Researcher: The surface in question is a stretch of strands, with neighbouring loops and helices, on a Bacillus transposase family protein. A 67-residue minibinder covers it.

Target: MFSVLLELPEFEVVNQETFPTHYLVHVMKNAEEDRCPHCGFTSLSVHDKRTRKVRDISVLNKPLFLLVFVKRYRCQNCQEVFSDSFESVASHQHYTNRFRLFIYDQVLGTTIQDISRKYQIAYSTVERIFYSVAHEKANHHQLVMHDIQNGQDISLSLDEISIRKGHKYETVLYKPIKALSWA

Starting binder: MSKEKEKEIFLVIGRFRRLFDEENGFLGLNISSMTEEQYEEFDKKEDDYFKSHSDEIKKFMEEVLKK

Computed backbone of the complex, before any changes:
């Protein structure tokens, strides 16, 4: 089995398929404790088993797709049904978190339209990825900014400065409403 | 269930997913170019496929578990 460093430690590679246009890697989550998200109980039964196809970072200049094994559970306490969750890919997403970050970084260097064409992703999808990642970055940096000792002086965050030096397009996304230091 | 049995179950599920992808032309980059509306339609078709084959899939999984 070819086992290149996938660098997604929550997954084990079960199988690999090579196509002329892409790779498909079958992955399953390493064993872990699961809890019902509705009531917190650990008494769960497996309701069904599915897969989810998710695009990840390209390998050897070909697109890489993950076929993710997904179990759905029924909580034996509250009877609600829920699915596995993953750190590497959010629920209902067809792209890994690192692929979303990669697309964000690519758009910074050019346009949404260019990235849409280059990676064969619908324009609206690239747009959604870009804005959602930008929003996540703005929220994170607002939480880690420090107050200056006097509290009256307002400074731009490092992310806001980077955006102002990038595309015009990004400067609107990162403008702090109050321009505060956070920790 | 053992990890080896779980992997065998995954291979069964993966075979059905591949048949679905082939029948609907969803191998490779075609899926990447879908709009959100096309993705929702694809997800519904996939769910309908697995529901309609649930008895057959369950049969294969039970055979794996008997080993």
């Amino acid at each position: 089995m070819f086992s290149v460093l996938l660098e997604l430690p929550e997954f084990e590679v079960v199988n690999q398929e090579t196509f002329p246009t892409h790779y498909l890697v079958h992955v399953m989550k390493n064993a872990e404790e699961d809890r019902c998200p509705h009531c917190g109980f650990t008494s769960l039964s497996v309701h069904d088993k599915r897969t989810r196809k998710v695009r990840d970072i390209s390998v050897l200049n070909k697109p890489l797709f993950l076929l993710v094994f997904v179990k759905r559970y029924r909580c034996q306490n509250c009877q609600e049904v829920f699915s596995d969750s993953f750190e590497s890919v959010a629920s209902h997403q067809h792209y890994t978190n690192r692929f979303r970050l990669f697309i964000y970084d690519q758009v910074l260097g050019t346009t949404i339209q260019d990235i849409s064409r280059k990676y064969q992703i619908a324009y609206s999808t690239v747009e959604r990825i870009f804005y959602s990642v930008a929003h996540e970055k703005a929220n994170h940096h607002q939480l880690v900014m420090h107050d200056i000792q006097n509290g009256q002086d307002i400074s731009l965050s490092l992310d806001e400065i980077s955006i102002r030096k990038g595309h015009k397009y990004e400067t609107v996304l990162y403008k702090p409403i109050k321009a505060l230091s956070w920790a | 269930m053992s990890k080896e049995k779980e992997k065998e179950i995954f291979l069964v599920i993966g075979r059905f997913r591949r048949l679905f992808d082939e029948e609907n032309g969803f191998l490779g980059l075609n899926i990447s170019s879908m709009t959100e509306e096309q993705y929702e339609e694809f997800d519904k078709k996939e769910d309908d496929y697995f529901k309609s084959h649930s008895d057959e899939i369950k049969k294969f999984m039970e055979e794996v578990l008997k080993k």

Modeller: All the structures and binding outcomes here come from computation, and none is a measurement.

Researcher: Take E36D first. Binder Glu36 packs against target Arg128 and forms a salt bridge with it.

Modeller: Predicted binding is essentially unchanged, so the start remains the running best. Aspartate keeps both contacts, suggesting a shorter acid still reaches.

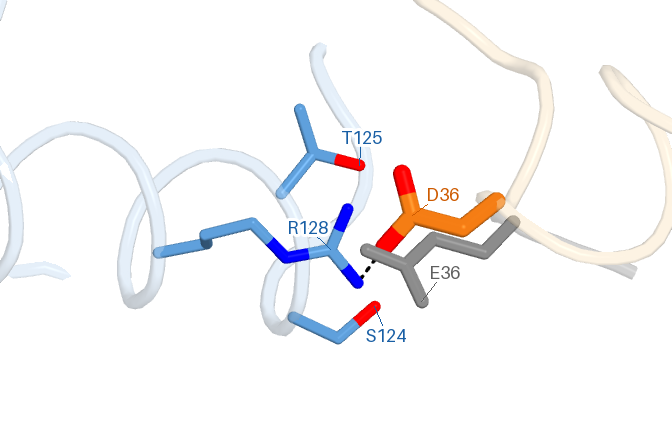
E36D beside target Arg128, with the old side chain gray, the new one orange and target residues blue. In every panel, a dashed line is a polar contact in that particular model; the discussion ignores those that don't recur across predictions.

Researcher: What about K3E+R17Q+E36S+D43E? Binder Lys3 pairs with target Glu12, and Glu36 with Arg128. Binder Arg17 and Asp43 hydrogen-bond to target Thr51 and His94.

Modeller: This variant is predicted to diminish binding. Those hydrogen bonds survive, but Ser36 only hydrogen-bonds to Arg128, and Glu3 faces the like charge of Glu12. Losing the charge pairs probably hurts.

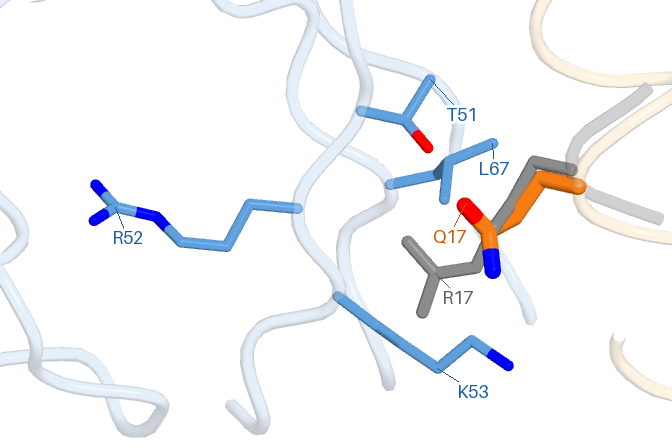
R17Q near target Thr51, Lys53 and Leu67.

Researcher: And F10T+R18K+S32W? Binder Phe10 rests on target Val14, His26, Val27, Met28, Val68 and Phe69. Binder Arg18 meets target Glu17 and Phe19, while Ser32 hydrogen-bonds to Arg55.

Modeller: The combination is predicted to diminish binding sharply. Lys18 keeps only the Glu17 salt bridge, Trp32 trades Arg55 for Phe65, and Thr10 packs only on Phe69. I suspect the missing ring, though nothing isolates it.

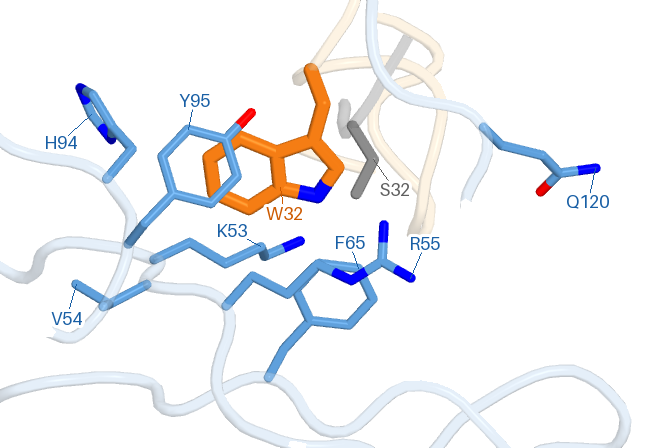
S32W near target Arg55 and Phe65.

Researcher: Consider K3R+I13L+S33A. Binder Lys3 engages target Glu12, Met28 and Lys29, Ile13 lies against Lys49 and Arg50, and Ser33 shares a backbone hydrogen bond with Gln120.

Modeller: Predicted binding holds level, and the running best stays. Arg3 reproduces lysine's contacts, Leu13 exchanges Arg50 for Phe69, and Ala33 merely grazes the target. The changes may be minor or may cancel.

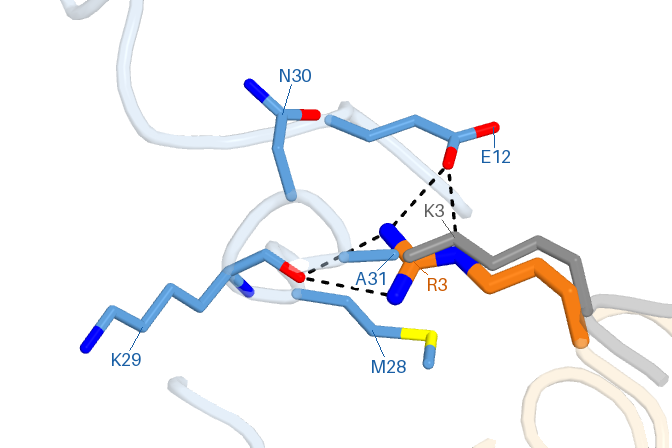
K3R near target Glu12, Met28 and Lys29.

Researcher: How does D21S fare? Binder Asp21 forms a salt bridge with target Lys53.

Modeller: It is predicted to diminish binding. Ser21 finds no lasting partner, and binder contacts with target Arg50 and Thr51 disappear, despite gains elsewhere. The acid may steady this region.

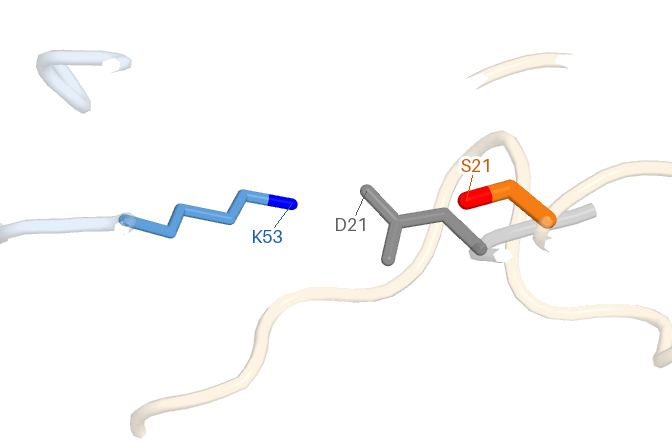
D21S beside target Lys53.

Researcher: And T35I, where the binder's loop threonine just brushes target Ala122?

Modeller: No real change is predicted, so it isn't kept. Ile35 only skims Ala122, Ser124 and Thr125, probably burying little surface.

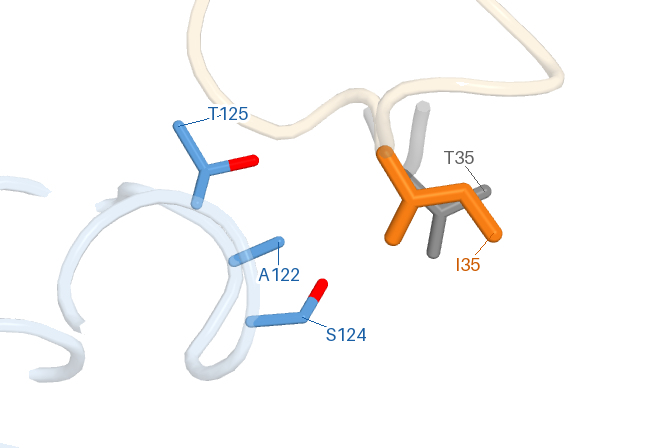
T35I near target Ala122, Ser124 and Thr125.

Researcher: Try L11G+G14A+F26Y+E46M. These binder residues lightly touch target Val14 and Asn15, Leu67, Lys53, and Thr51, respectively.

Modeller: Together they are predicted to diminish binding greatly. No reliable bound arrangement emerges, so contacts can't explain it. Glycine at 11 might loosen the binder's first helix.

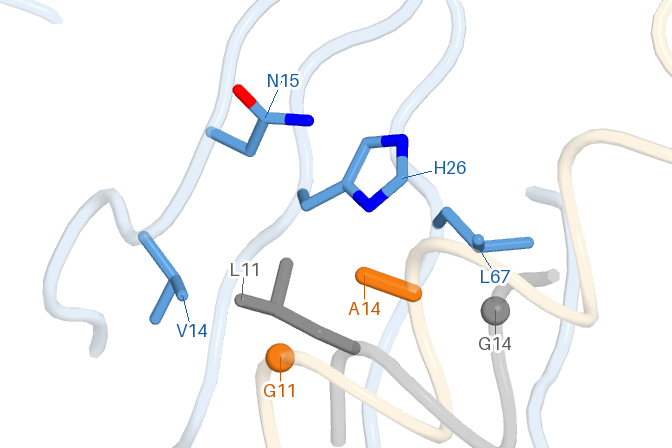
G14A and L11G overlaid on the earlier design's pose, near target Val14, Asn15, His26 and Leu67.

Researcher: What of D47N? Binder Asp47 makes a salt bridge to target Arg50.

Modeller: That substitution is predicted to diminish binding. Asn47 hardly meets Arg50. It is similar in size but neutral, so the charge likely matters.

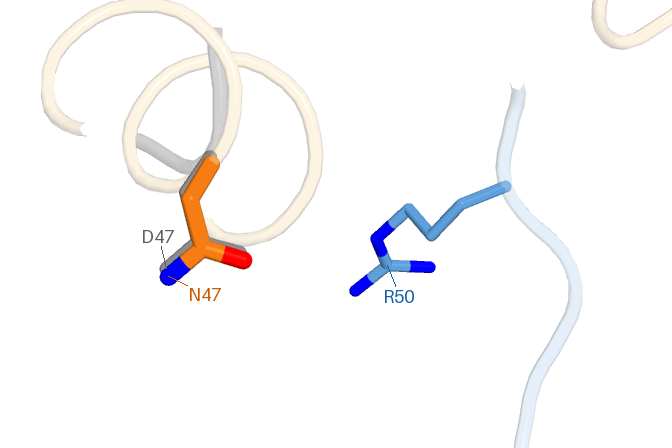
D47N beside target Arg50.

Researcher: Take R18I+F26M+L29F+D47E. Binder Arg18 contacts target Glu17 and Phe19, Phe26 grazes Lys53, Leu29 sits on Pro63, and Asp47 pairs with Arg50.

Modeller: This set is predicted to diminish binding severely, and its placement is uncertain. Isoleucine cannot pair with target Glu17, but any of these substitutions could contribute.

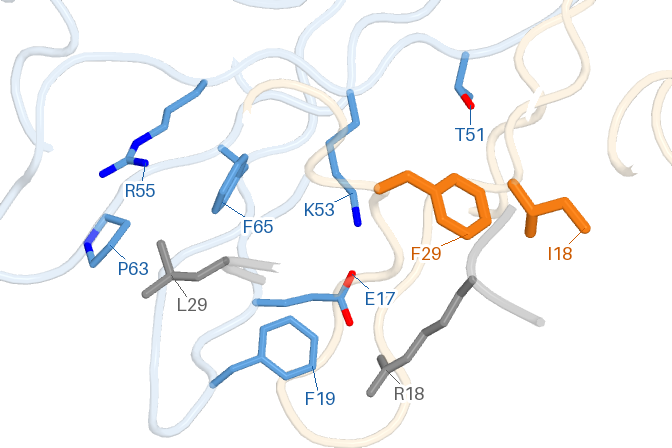
L29F and R18I overlaid on the earlier design's pose, near target Glu17, Phe19 and Pro63.

Researcher: And I31F? Binder Ile31, in the second helix, packs against target Lys53.

Modeller: It is predicted to boost binding and becomes the running best. Phe31 keeps Lys53 and reaches target Phe65, so the larger ring plausibly covers more nonpolar surface. Binder Leu29 also gains target Gln120, while Lys3 slips off Met28.

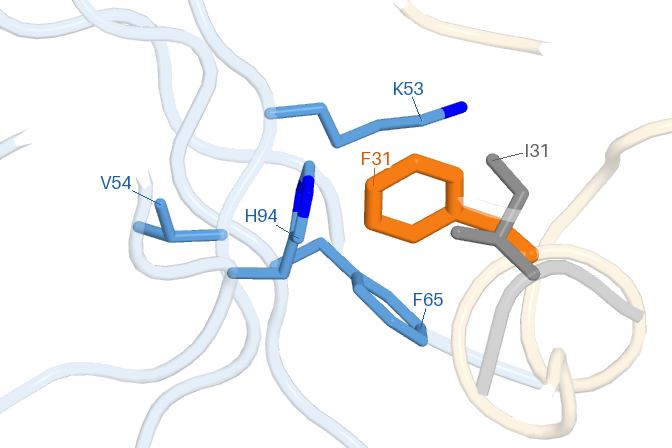
I31F near target Lys53, Phe65 and His94.

Researcher: From there, I13L+M34A+D43A+E46F? Binder Ile13 rests on target Lys49, Met34 has a backbone hydrogen bond with Thr125, Asp43 hydrogen-bonds to His94, and Glu46 brushes Thr51.

Modeller: The variant is predicted to diminish binding heavily, with no trustworthy pose. Ala43 cannot make aspartate's hydrogen bond, though the actual cause is unresolved.

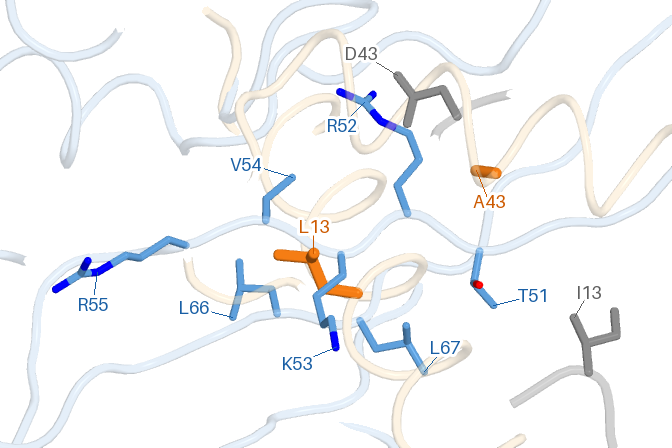
I13L and D43A overlaid on the earlier design's pose, with target Thr51, Lys53 and Leu67.

Researcher: What about S33W+F50E+K51Y? Binder Ser33 now only skims the target's Gln120 loop. Binder Phe50 packs on target Arg50, which Lys51 grazes.

Modeller: These are predicted to diminish binding drastically, again leaving the pose uncertain. Burial of a new charge or crowding by tryptophan is conceivable, but there are no dependable contacts to check.

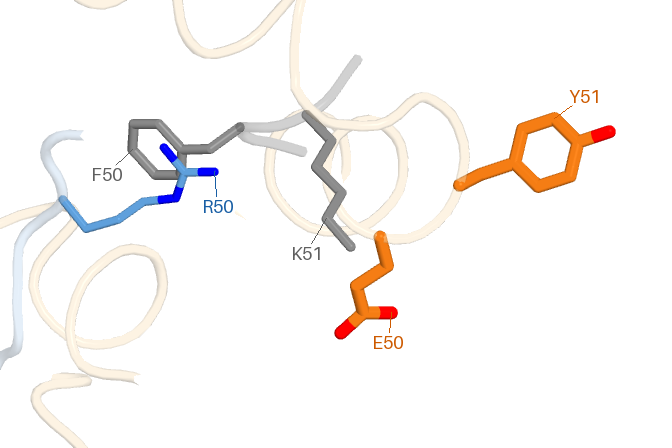
K51Y and F50E overlaid on the earlier design's pose, beside target Arg50.

Researcher: And S33H+E36D+D43E? Binder Ser33 borders target Gln120, Glu36 holds Arg128, and Asp43 bonds to His94.

Modeller: The trio is predicted to diminish binding. His33 packs on Gln120 and Asp36 keeps only its salt bridge. Glu43 loses His94, and binder Tyr39 loses its hydrogen bond to target Tyr95. E36D alone was neutral earlier, which tentatively implicates the others.

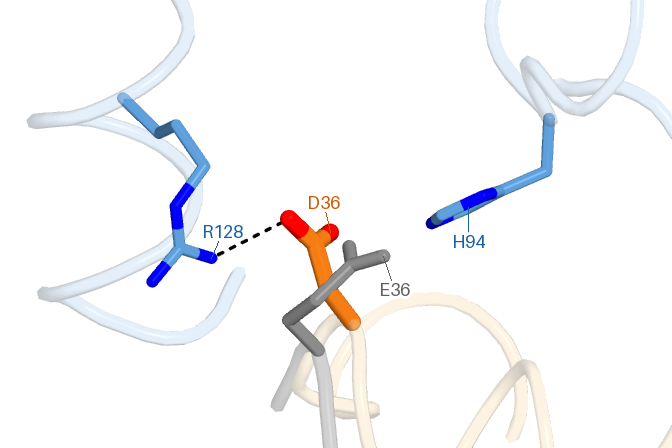
E36D with target His94 and Arg128.

Researcher: Consider K3R+I13L+R17Q. Binder Lys3 now barely reaches target Glu12, and Ile13 lies on Lys49. Binder Arg17 hydrogen-bonds to target Thr51 and packs on Leu67 and positively charged Lys53.

Modeller: This is predicted to boost binding, giving a new running best. Arg3 restores contact with target Glu12, Met28 and Lys29, and Leu13 adds Arg50 and Phe69. Gln17 keeps the Thr51 bond without repelling Lys53. Each appeared earlier in a variant that made no gain, so context probably matters and credit can't be divided.

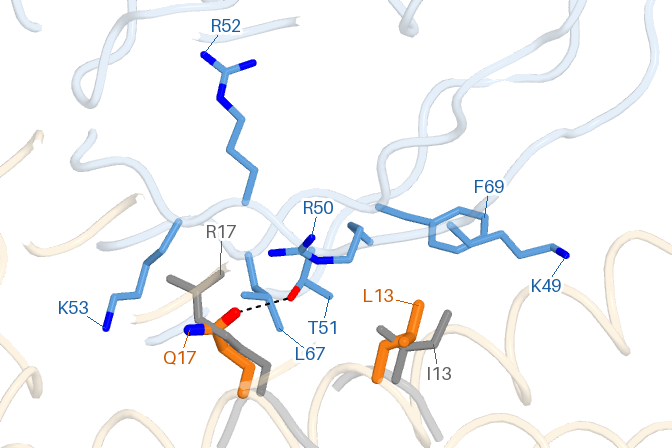
I13L and R17Q near target Lys49, Arg50, Thr51, Lys53 and Phe69.

Researcher: How about G14A+G25N+L65E+K67R? Binder Gly14 grazes target Thr51 and Leu67, and the others have no persistent target contact.

Modeller: The set is predicted to boost binding and takes over as the running best. Ala14 additionally brushes target His26, Glu65 brushes Lys49, and Asn25 and Arg67 stay clear. Such faint contacts explain little. Alanine might stabilize the helix, although G14A also appeared in a poorly faring variant.

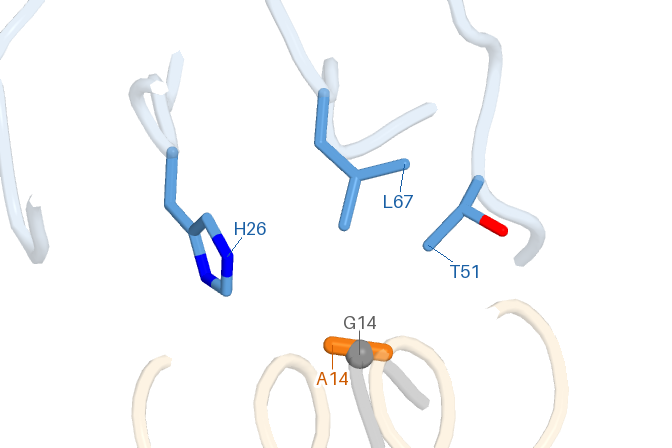
G14A near target His26, Thr51 and Leu67.

Researcher: And E6D+D21Y+F31Y? Binder Glu6 contacts target Phe69 and Lys71, Asp21 pairs with Lys53, and Phe31 packs on Lys53, Phe65 and His94.

Modeller: They are predicted to diminish binding markedly. Asp6 adds a salt bridge to target Lys49 but nears negative Glu32. Tyr31 gains a hydrogen bond to the Lys53 backbone and loses His94, while Tyr21 only packs on Lys53. As with D21S, losing that salt bridge may contribute.

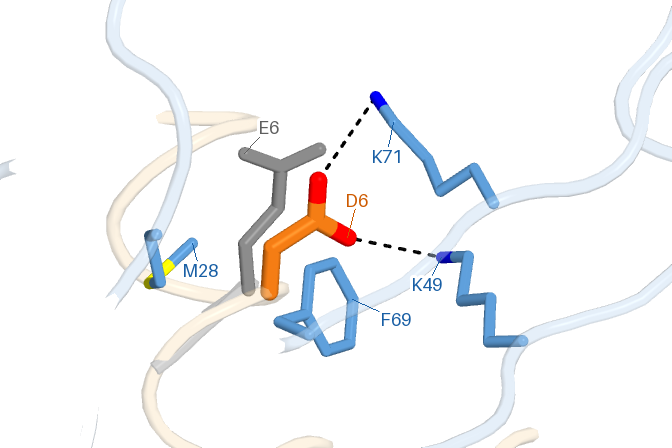
E6D near target Lys49, Phe69 and Lys71.

Researcher: What of E6P+I9V+F10I+F50M? Binder Glu6 pairs with target Lys71, Ile9 rests on Lys49 and Phe69, Phe10 spans the patch around His26, and Phe50 meets Arg50.

Modeller: This variant is predicted to diminish binding steeply. Met50 keeps Arg50, but Pro6 loses Lys71, Val9 scarcely touches Lys49, and Ile10 retains only Val14, Met28 and Phe69. Binder Arg3 lets go too. Proline may distort the helix while the smaller side chains cover less.

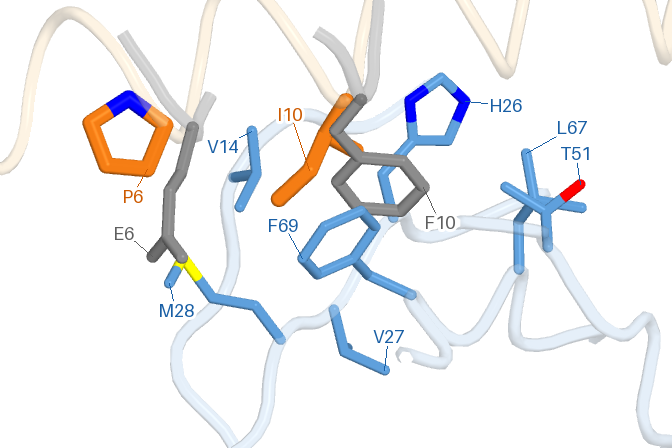
F10I and E6P near target Val14, His26, Met28 and Phe69.

Researcher: Which design comes out best overall?

Modeller: The one carrying K3R+I13L+G14A+R17Q+G25N+I31F+L65E+K67R. It is predicted to bind far better than the start, with a confidently modelled interface.

Final binder: MSREKEKEIFLVLARFQRLFDEENNFLGLNFSSMTEEQYEEFDKKEDDYFKSHSDEIKKFMEEVEKR

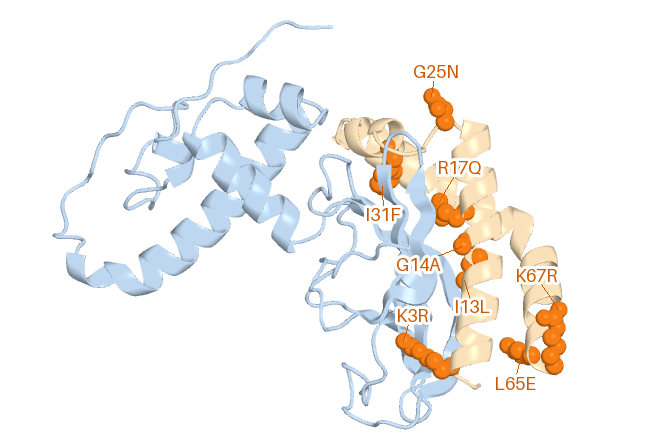
The final complex, with the target pale blue, the binder pale orange and side chains differing from the start as orange spheres.

Researcher: So what does this target want?

Modeller: The predictions favor phenylalanine at binder position 31, against target Lys53 and Phe65, and acids at 21 and 47, facing Lys53 and Arg50. Single substitutions support those choices. Either acid serves at 36, opposite target Arg128.

With less certainty, they favor binder Phe10 across the patch from target Val14 to Phe69, Leu13 against Lys49 and Phe69, and neutral Gln17 bonding to Thr51. The best design also sets positive side chains at 3, 7 and 18 against target Glu12 and Glu17, Glu6 against Lys71, and Asp43 against His94.

They argue against removing the acids at 21 or 47 and, from combined variants only, against shrinking Phe10, placing like charges together, or introducing proline or glycine into the first helix.